Tuning a helical minibinder against a DUF1492 protein

The target is a bacterial protein containing a DUF1492 domain, and the sequence used here may be just one domain of it. The binding site is a largely helical surface that mixes leucines with charged and polar side chains. The binder is a 68-residue minibinder. All structures and effects described here come from computer prediction and may not reflect real binding.

Target sequence: MEKEILQKYSDAVARIKSLRGTIGKLDGRIAKLEHTDYGFVGDTVTKGKRGRKPLGTAKVTGFPVPEYEETKYQLKLRKEILHRQEEGLLHLTNEVEEYIASVSDIEMQNILTLYYIEDMTWVQVAHRMNELYEKKAYTESSCRQKHDRFIEKT

Starting binder: QSLAQIELNFERAVKRALRNYQIALYETELSDELGDGEKLEAYRQAGRDRDEALAQIGRDYQEALAAR

Here is the predicted structure of the unmutated complex.
């Protein structure tokens, strides 16, 4: 159960990162559609009255409405999914913090917090642990080994 | 308790308070049980709860510094 909560958390973070990437691609596709000139040549001057025709403004035409609307629909669906997954991650993060608080060894609490909650690399964890514990010589390897032993034991 | 540990504890506490605020916002937004007026009051209460938590976190931080 306890190891499962940490793995569940890591999986949820990865899933959200992937979904944000997909949303970013859809946003980019929409931006391209909105900024591409599909239309006739024209200008923006006010109407002339010669022959009842304005001296004309041409608007963008030929805009691919079905593709644009489909892309906006797909974006909306994925944002709704992301929204619910982000809420779920908030709850799961609280559960992980409660699990970490239950660990009696404060050193291990700090390692788990830095690695899972702060999403640090093991190099970064070691640097922060050296700030927390003056005169200790943490390394990437020692922090990872302490973590791995802890996980195996529980 | 070292200064570095006090700073980490403070950062964690602030993150949790903001996270709890966001949870309250999501739950209010998604509720099928609350009418519009009830949602407005729930949003206001979430803000008050956040501000109270942050104020307590600030007091705890200063107490930890003073205890050094």
């Amino acid at each position: 159960m306890e190891k499962e909560i940490l793995q569940k958390y890591s999986d949820a973070v990865a899933r959200i990162k992937s979904l944000r990437g997909t949303i970013g691609k859809l946003d980019g596709r929409i931006a391209k559609l909105e900024h591409t000139d599909y239309g006739f040549v024209g200008d923006t001057v006010t109407k002339g009255k010669r022959g009842r025709k304005p001296l004309g403004t041409a608007k963008v035409t030929g805009f691919p409405v079905p593709e644009y609307e489909e892309t906006k629909y797909q974006l909306k669906l994925r944002k709704e999914i992301l929204h619910r997954q982000e809420e779920g991650l908030l709850h799961l993060t609280n559960e992980v913090e409660e699990y970490i608080a239950s660990v009696s060894d404060i050193e291990m609490q700090n390692i788990l917090t830095l690695y899972y909650i702060e999403d640090m690399t093991w190099v970064q964890v070691a640097h922060r642990m050296n700030e927390l514990y003056e005169k200790k010589a943490y390394t990437e390897s020692s922090c990872r080994q302490k973590h791995d032993r802890f996980i195996e034991k529980t | 308790q070292s200064l570095a540990q006090i700073e980490l504890n403070f950062e964690r506490a602030v993150k949790r308070a903001l996270r709890n605020y966001q949870i309250a916002l999501y739950e209010t937004e998604l509720s099928d049980e609350l009418g519009d007026g009830e949602k407005l009051e729930a949003y206001r209460q979430a803000g008050r709860d956040r501000d109270e938590a942050l104020a307590q976190i600030g007091r705890d931080y200063q107490e930890a510094l003073a205890a050094r």

The binder lays its first helix along the site, from the target's Leu132 at one end, past Leu90 and Asn94, to His83 at the other. Each mutant is compared with the parent sequence, meaning the best design so far, which is initially the starting binder. Mutations always refer to the binder.

We begin with R16A/Y26I. Arg16 forms salt bridges with the target's Glu97 and Glu98, while Tyr26 rests against its His83, Glu87 and Leu90. The mutant is predicted to bind about as strongly as the parent sequence, which stays in place. Ala16 has no stable contact, Ile26 reaches only Glu87, and the binder's Arg12 gains a hydrogen bond to the target's Thr113. Neither original side chain seems essential.

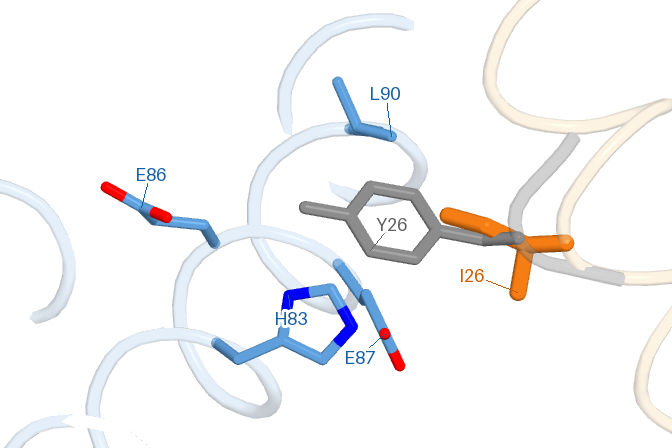
Y26I beside target His83, Glu86, Glu87 and Leu90, with the old side chain in gray, the new one in orange and target residues in blue. In every panel, a dashed line is a polar contact in that particular model; the description keeps to bonds found in a majority of the models.

In R19L/Q22V, the outgoing Arg19 lies against the target's Leu90 and Thr93, hydrogen bonds to Asn94 and pairs with Glu97. Gln22 only grazes Leu90. This mutant shows far poorer predicted binding and cannot be placed reliably on the target. Leucine can mimic arginine's greasy stem but not its charged tip, a plausible cause, though Val22 may contribute.

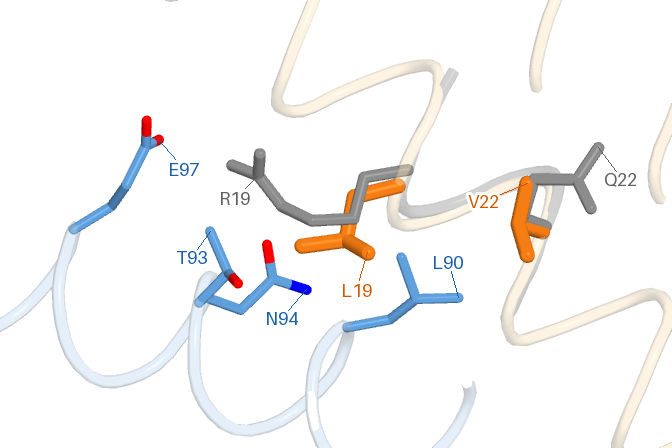
R19L/Q22V, overlaid on the parent's pose, with target Leu90, Thr93, Asn94 and Glu97.

A4K/N20R changes Ala4, which sits against the target's Leu132, and Asn20, which hydrogen bonds to its Asn94. The prediction classes the pair as strongly affinity-reducing, with no dependable binding pose. Long, charged side chains may crowd places that held small ones, but either mutation could be responsible.

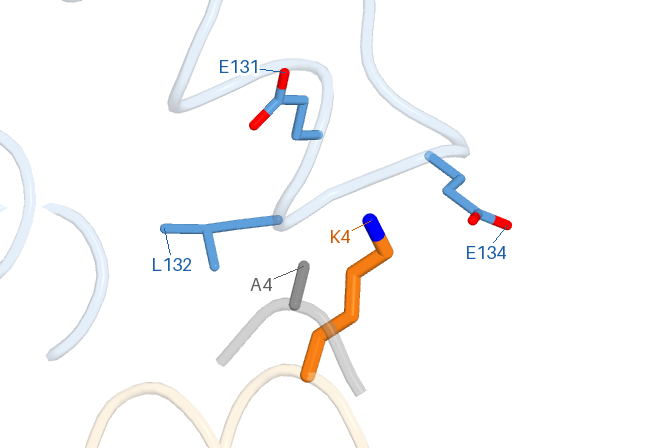
A4K near target Glu131, Leu132 and Glu134.

L8F/N20Q enlarges Leu8, another neighbor of the target's Leu132, and lengthens Asn20, the partner of its Asn94. The pair appears inconsequential for predicted binding and is not kept. Gln20 preserves the hydrogen bond, and Phe8 spreads across the target's Leu114, Arg128 and Leu132. However, the binder's Ala4 leaves Leu132 and its Gln5 loses a hydrogen bond to Asn110, so gains and losses may cancel.

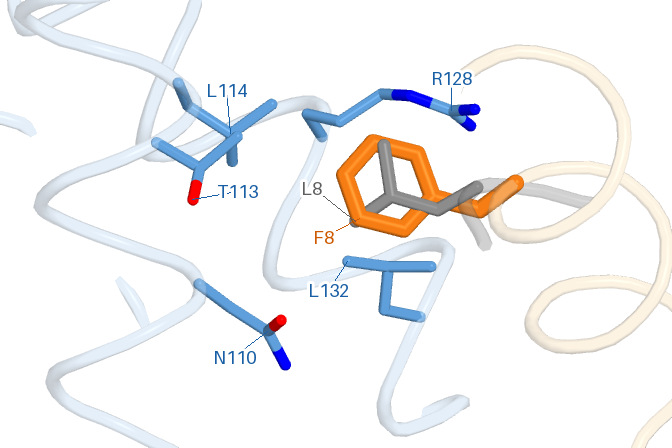
L8F among target Asn110, Thr113, Leu114, Arg128 and Leu132.

Y26R/E27Q replaces the tyrosine lying on the target's His83, Glu87 and Leu90, along with Glu27, whose negative charge sits close to that of Glu87. Modelled binding is about as strong as before, so the parent sequence stands. Arg26 forms a salt bridge with Glu87, and Gln27 brushes the target's His91. Better charge matching may simply make up for the ring's lost packing.

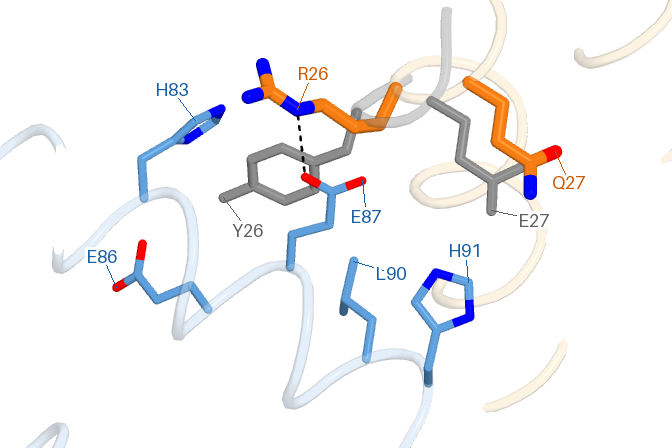
Y26R/E27Q with target His83, Glu86, Glu87, Leu90 and His91.

R12K/R19Q alters Arg12, which leans on the target's Thr113, and Arg19, with its links to Leu90, Thr93, Asn94 and Glu97. The mutant shows much poorer computed binding, and its position on the target is uncertain. Lysine keeps the charge at position 12, whereas glutamine at 19 is shorter and cannot form a salt bridge. Suspicion again falls on losing Arg19, although it is not changed alone.

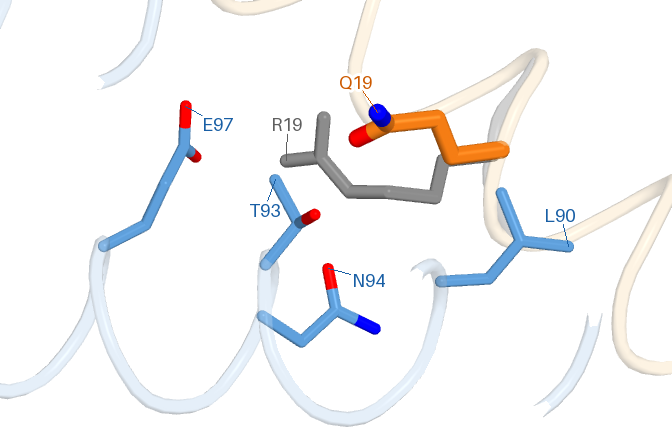
R19Q, overlaid on the parent's pose, with target Leu90, Thr93, Asn94 and Glu97.

L30F/I57V changes Leu30, which barely reaches the target's Glu87, and Ile57, on the second helix with no stable target contact. The predicted classification is affinity-enhancing, and this mutant becomes the parent sequence. Phe30 lies against the target's His83, Arg84 and Glu87, and the binder's Tyr26 now also touches Glu86. A broad ring probably covers this surface better than leucine does. Val57 stays off the interface, though an indirect effect is possible.

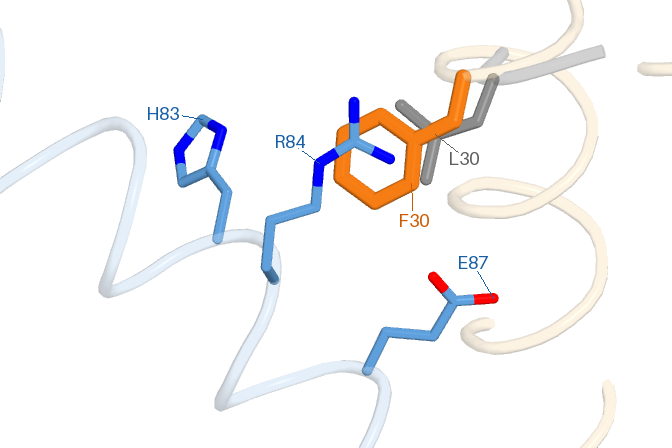
L30F with target His83, Arg84 and Glu87.

I23R/E29D swaps Ile23, nestled against the target's Leu90 and His91, and Glu29, which lightly touches its His83. The pair appears highly detrimental to predicted binding, leaving no trustworthy pose. Putting a charge against Leu90 in place of a hydrophobic side chain is the likelier problem, but aspartate at 29 also suits a helix less well than glutamate.

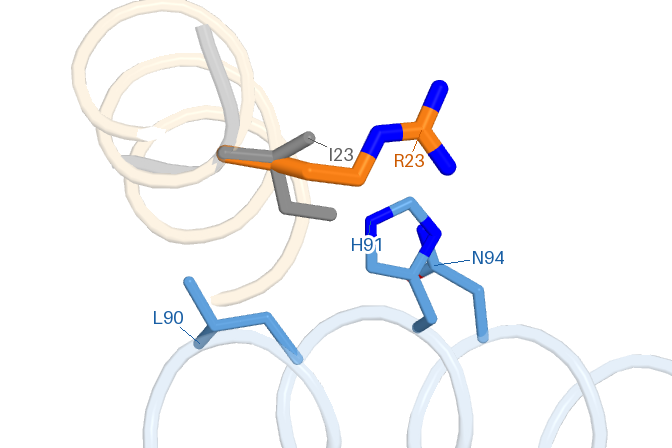
I23R near target Leu90, His91 and Asn94.

I23D/E27D revisits that isoleucine on the target's Leu90 and His91, and shortens Glu27, which in this parent hydrogen bonds to His91 while remaining near Glu87. The mutant is expected to bind far less strongly and has no well-defined pose. With either charge faring badly, position 23 seems to need nonpolar packing, although the two aspartates could also weaken the helix.

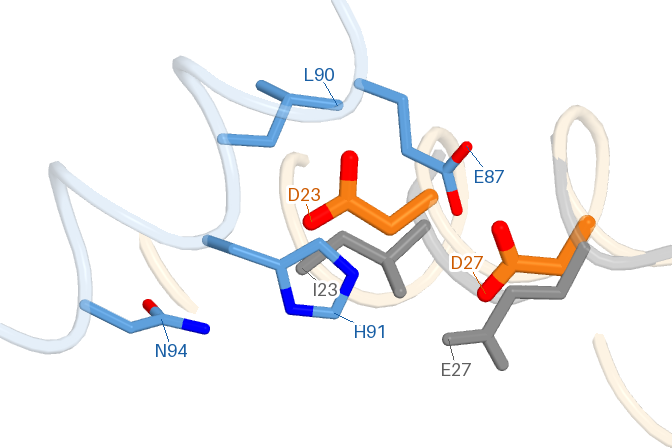
I23D/E27D, overlaid on the parent's pose, with target Glu87, Leu90, His91 and Asn94.

R16E/R19H removes both arginines that pair with the target's Glu97, along with Arg16's bridge to Glu98 and Arg19's hold on Leu90, Thr93 and Asn94. Predicted binding is much poorer, and no placement is convincing. Glu16 would face an acidic patch, and histidine lacks arginine's reach and dependable charge. Since alanine is tolerated at 16, the likely causes are repulsion, the loss of Arg19, or both.

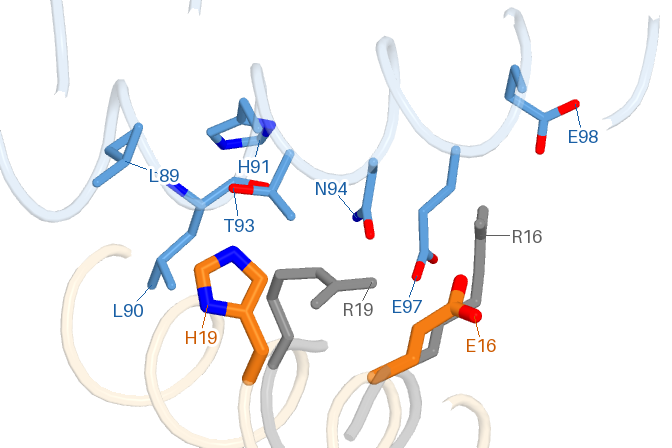
R16E/R19H, overlaid on the parent's pose, with target Leu90, Thr93, Asn94, Glu97, Glu98 and their neighbors.

A4P/Q5K acts near the start of the helix, where Ala4 touches the target's Leu132 and Gln5 hydrogen bonds to its Asn110. This mutant is classed as sharply affinity-reducing in the prediction. Pro4 has no lasting contact, and Lys5 merely skims the target's Ile106. Losing both attachments may loosen this end, and proline may also disturb the helix.

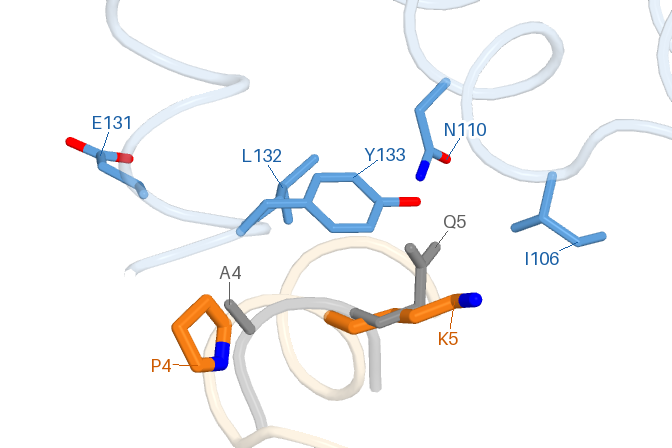
A4P/Q5K with target Ile106, Asn110, Glu131, Leu132 and Tyr133.

Q22E/L40A changes Gln22, at the fringe of the target's Leu90, and Leu40, a second-helix residue with no stable target contact. The pair appears beneficial to predicted binding and joins the parent sequence. Glu22 still only grazes Leu90 and Ala40 remains off the interface, while the binder's Tyr26 loses its packing on Glu86 and its Glu27 loses the hydrogen bond to His91. These contacts do not explain the gain.

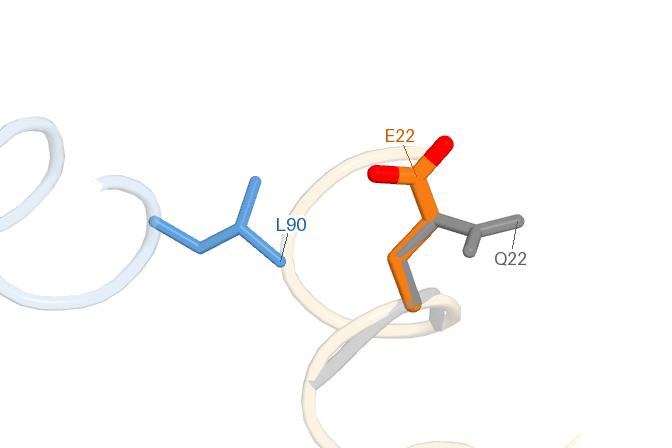
Q22E beside target Leu90.

N20F/F30Q exchanges Asn20, hydrogen bonded to the target's Asn94, and Phe30, spread over its His83, Arg84 and Glu87. The mutant is predicted to bind far less strongly than the parent sequence. Phe20 hardly meets Asn94, and Gln30 trades the ring's packing for a hydrogen bond to Glu87. Each position seems to have lost the chemistry that suited it, and their shares cannot be separated.

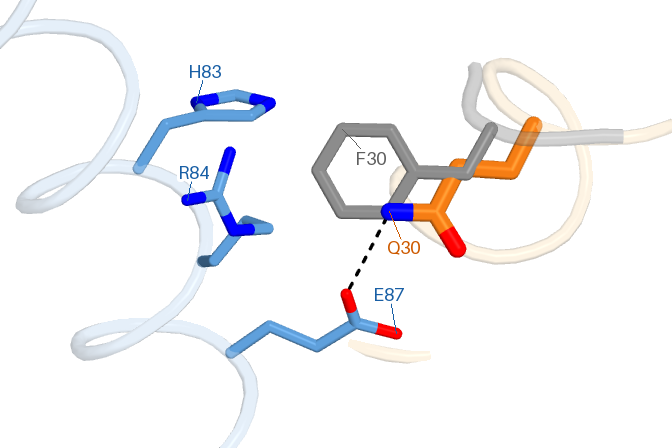
F30Q with target His83, Arg84 and Glu87.

R16K/E27Q changes Arg16, bridged to the target's Glu97 and Glu98, and Glu27, still close to its Glu87. The mutant shows essentially unchanged computed binding and is set aside. Lys16 loses the bridges and just brushes Asn94, while Gln27 lightly touches Glu87 and His91. As with alanine at 16, those bridges look dispensable, though relieving the repulsion at 27 could mask a cost.

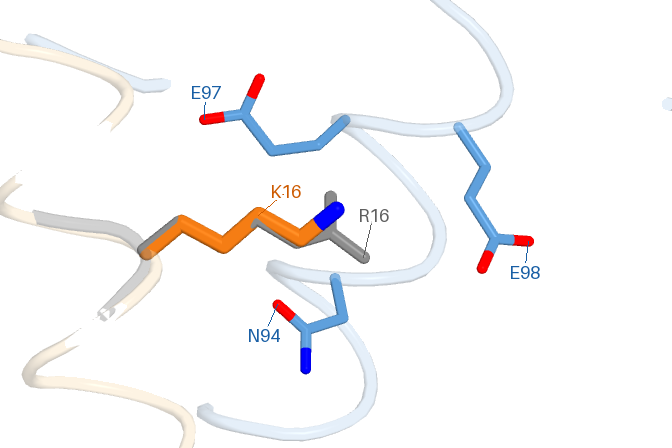
R16K with target Asn94, Glu97 and Glu98.

Q5S/F30Q shortens Gln5, which hydrogen bonds to the target's Asn110 and touches Leu132, and again removes the ring covering His83, Arg84 and Glu87. The prediction puts it among the strongly affinity-reducing mutants. Ser5 barely reaches Leu132, Gln30 again bonds to Glu87, and the binder's Glu29 loses its hydrogen bond to His83. Two large drops sharing F30Q suggest that the ring matters, though each also removes a hydrogen bond through its other mutation.

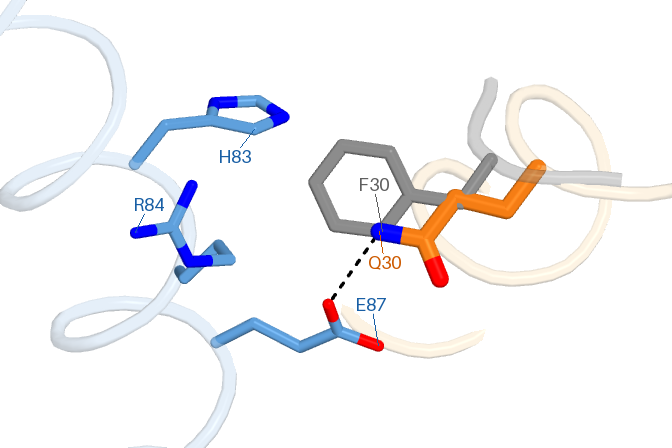
F30Q next to target His83, Arg84 and Glu87.

L8F/R12M changes Leu8, now against the target's Leu114 and Leu132, and Arg12, which rests on its Thr113. The pair appears beneficial to modelled binding and is carried forward. Phe8 contacts the target's Asn110, Thr113, Leu114, Arg128 and Leu132, while Met12 lies along Thr113 and Glu118. One helical turn apart, they probably form a continuous nonpolar surface. L8F gave no predicted gain alongside N20Q in an earlier parent, so the ring cannot take sole credit.

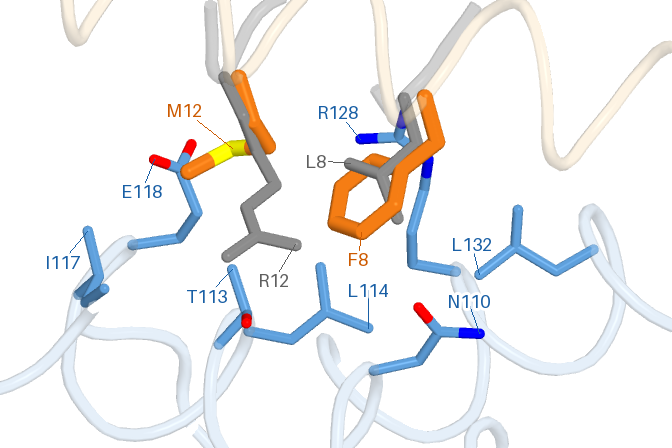
L8F/R12M with target Asn110, Thr113, Leu114, Ile117, Glu118, Arg128 and Leu132.

The best design overall carries L8F/R12M/Q22E/L30F/L40A/I57V. It is predicted to bind far better than the starting binder, with a confidently modelled interface.

Final binder: QSLAQIEFNFEMAVKRALRNYEIALYETEFSDELGDGEKAEAYRQAGRDRDEALAQVGRDYQEALAAR

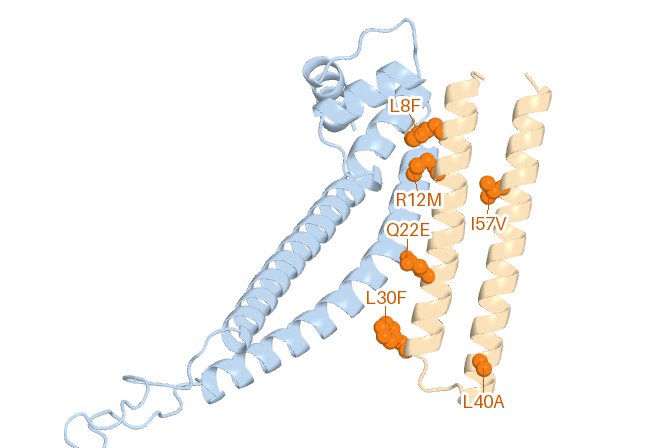
The whole final complex, with the target in pale blue, the binder in pale orange and side chains that differ from the start as orange spheres.

For this target, the predictions favor a helix with a ring near each end of the interface: Phe8, together with Met12, at the patch around the target's Thr113, Leu114 and Leu132, and Phe30 over its His83, Arg84 and Glu87. Between them, they favor Arg19, whose stem packs and whose tip meets the target's Asn94 and Glu97, an amide at 20 for Asn94, and hydrophobic Ile23 against Leu90. A small Ala4 and hydrogen-bonding Gln5 are worth keeping. The binder's Glu11 and Lys15 pair with the target's Arg128 and Glu118, but their importance is untested. Positions 16, 26 and 27 are more forgiving.

Because every mutation came with a partner, the warnings are inferences. The predictions argue against replacing Arg19, putting a charge at 23, placing an acid at 16, crowding 20 with arginine or phenylalanine, using proline or lysine at 4, and giving up the ring at 30 for a polar side chain.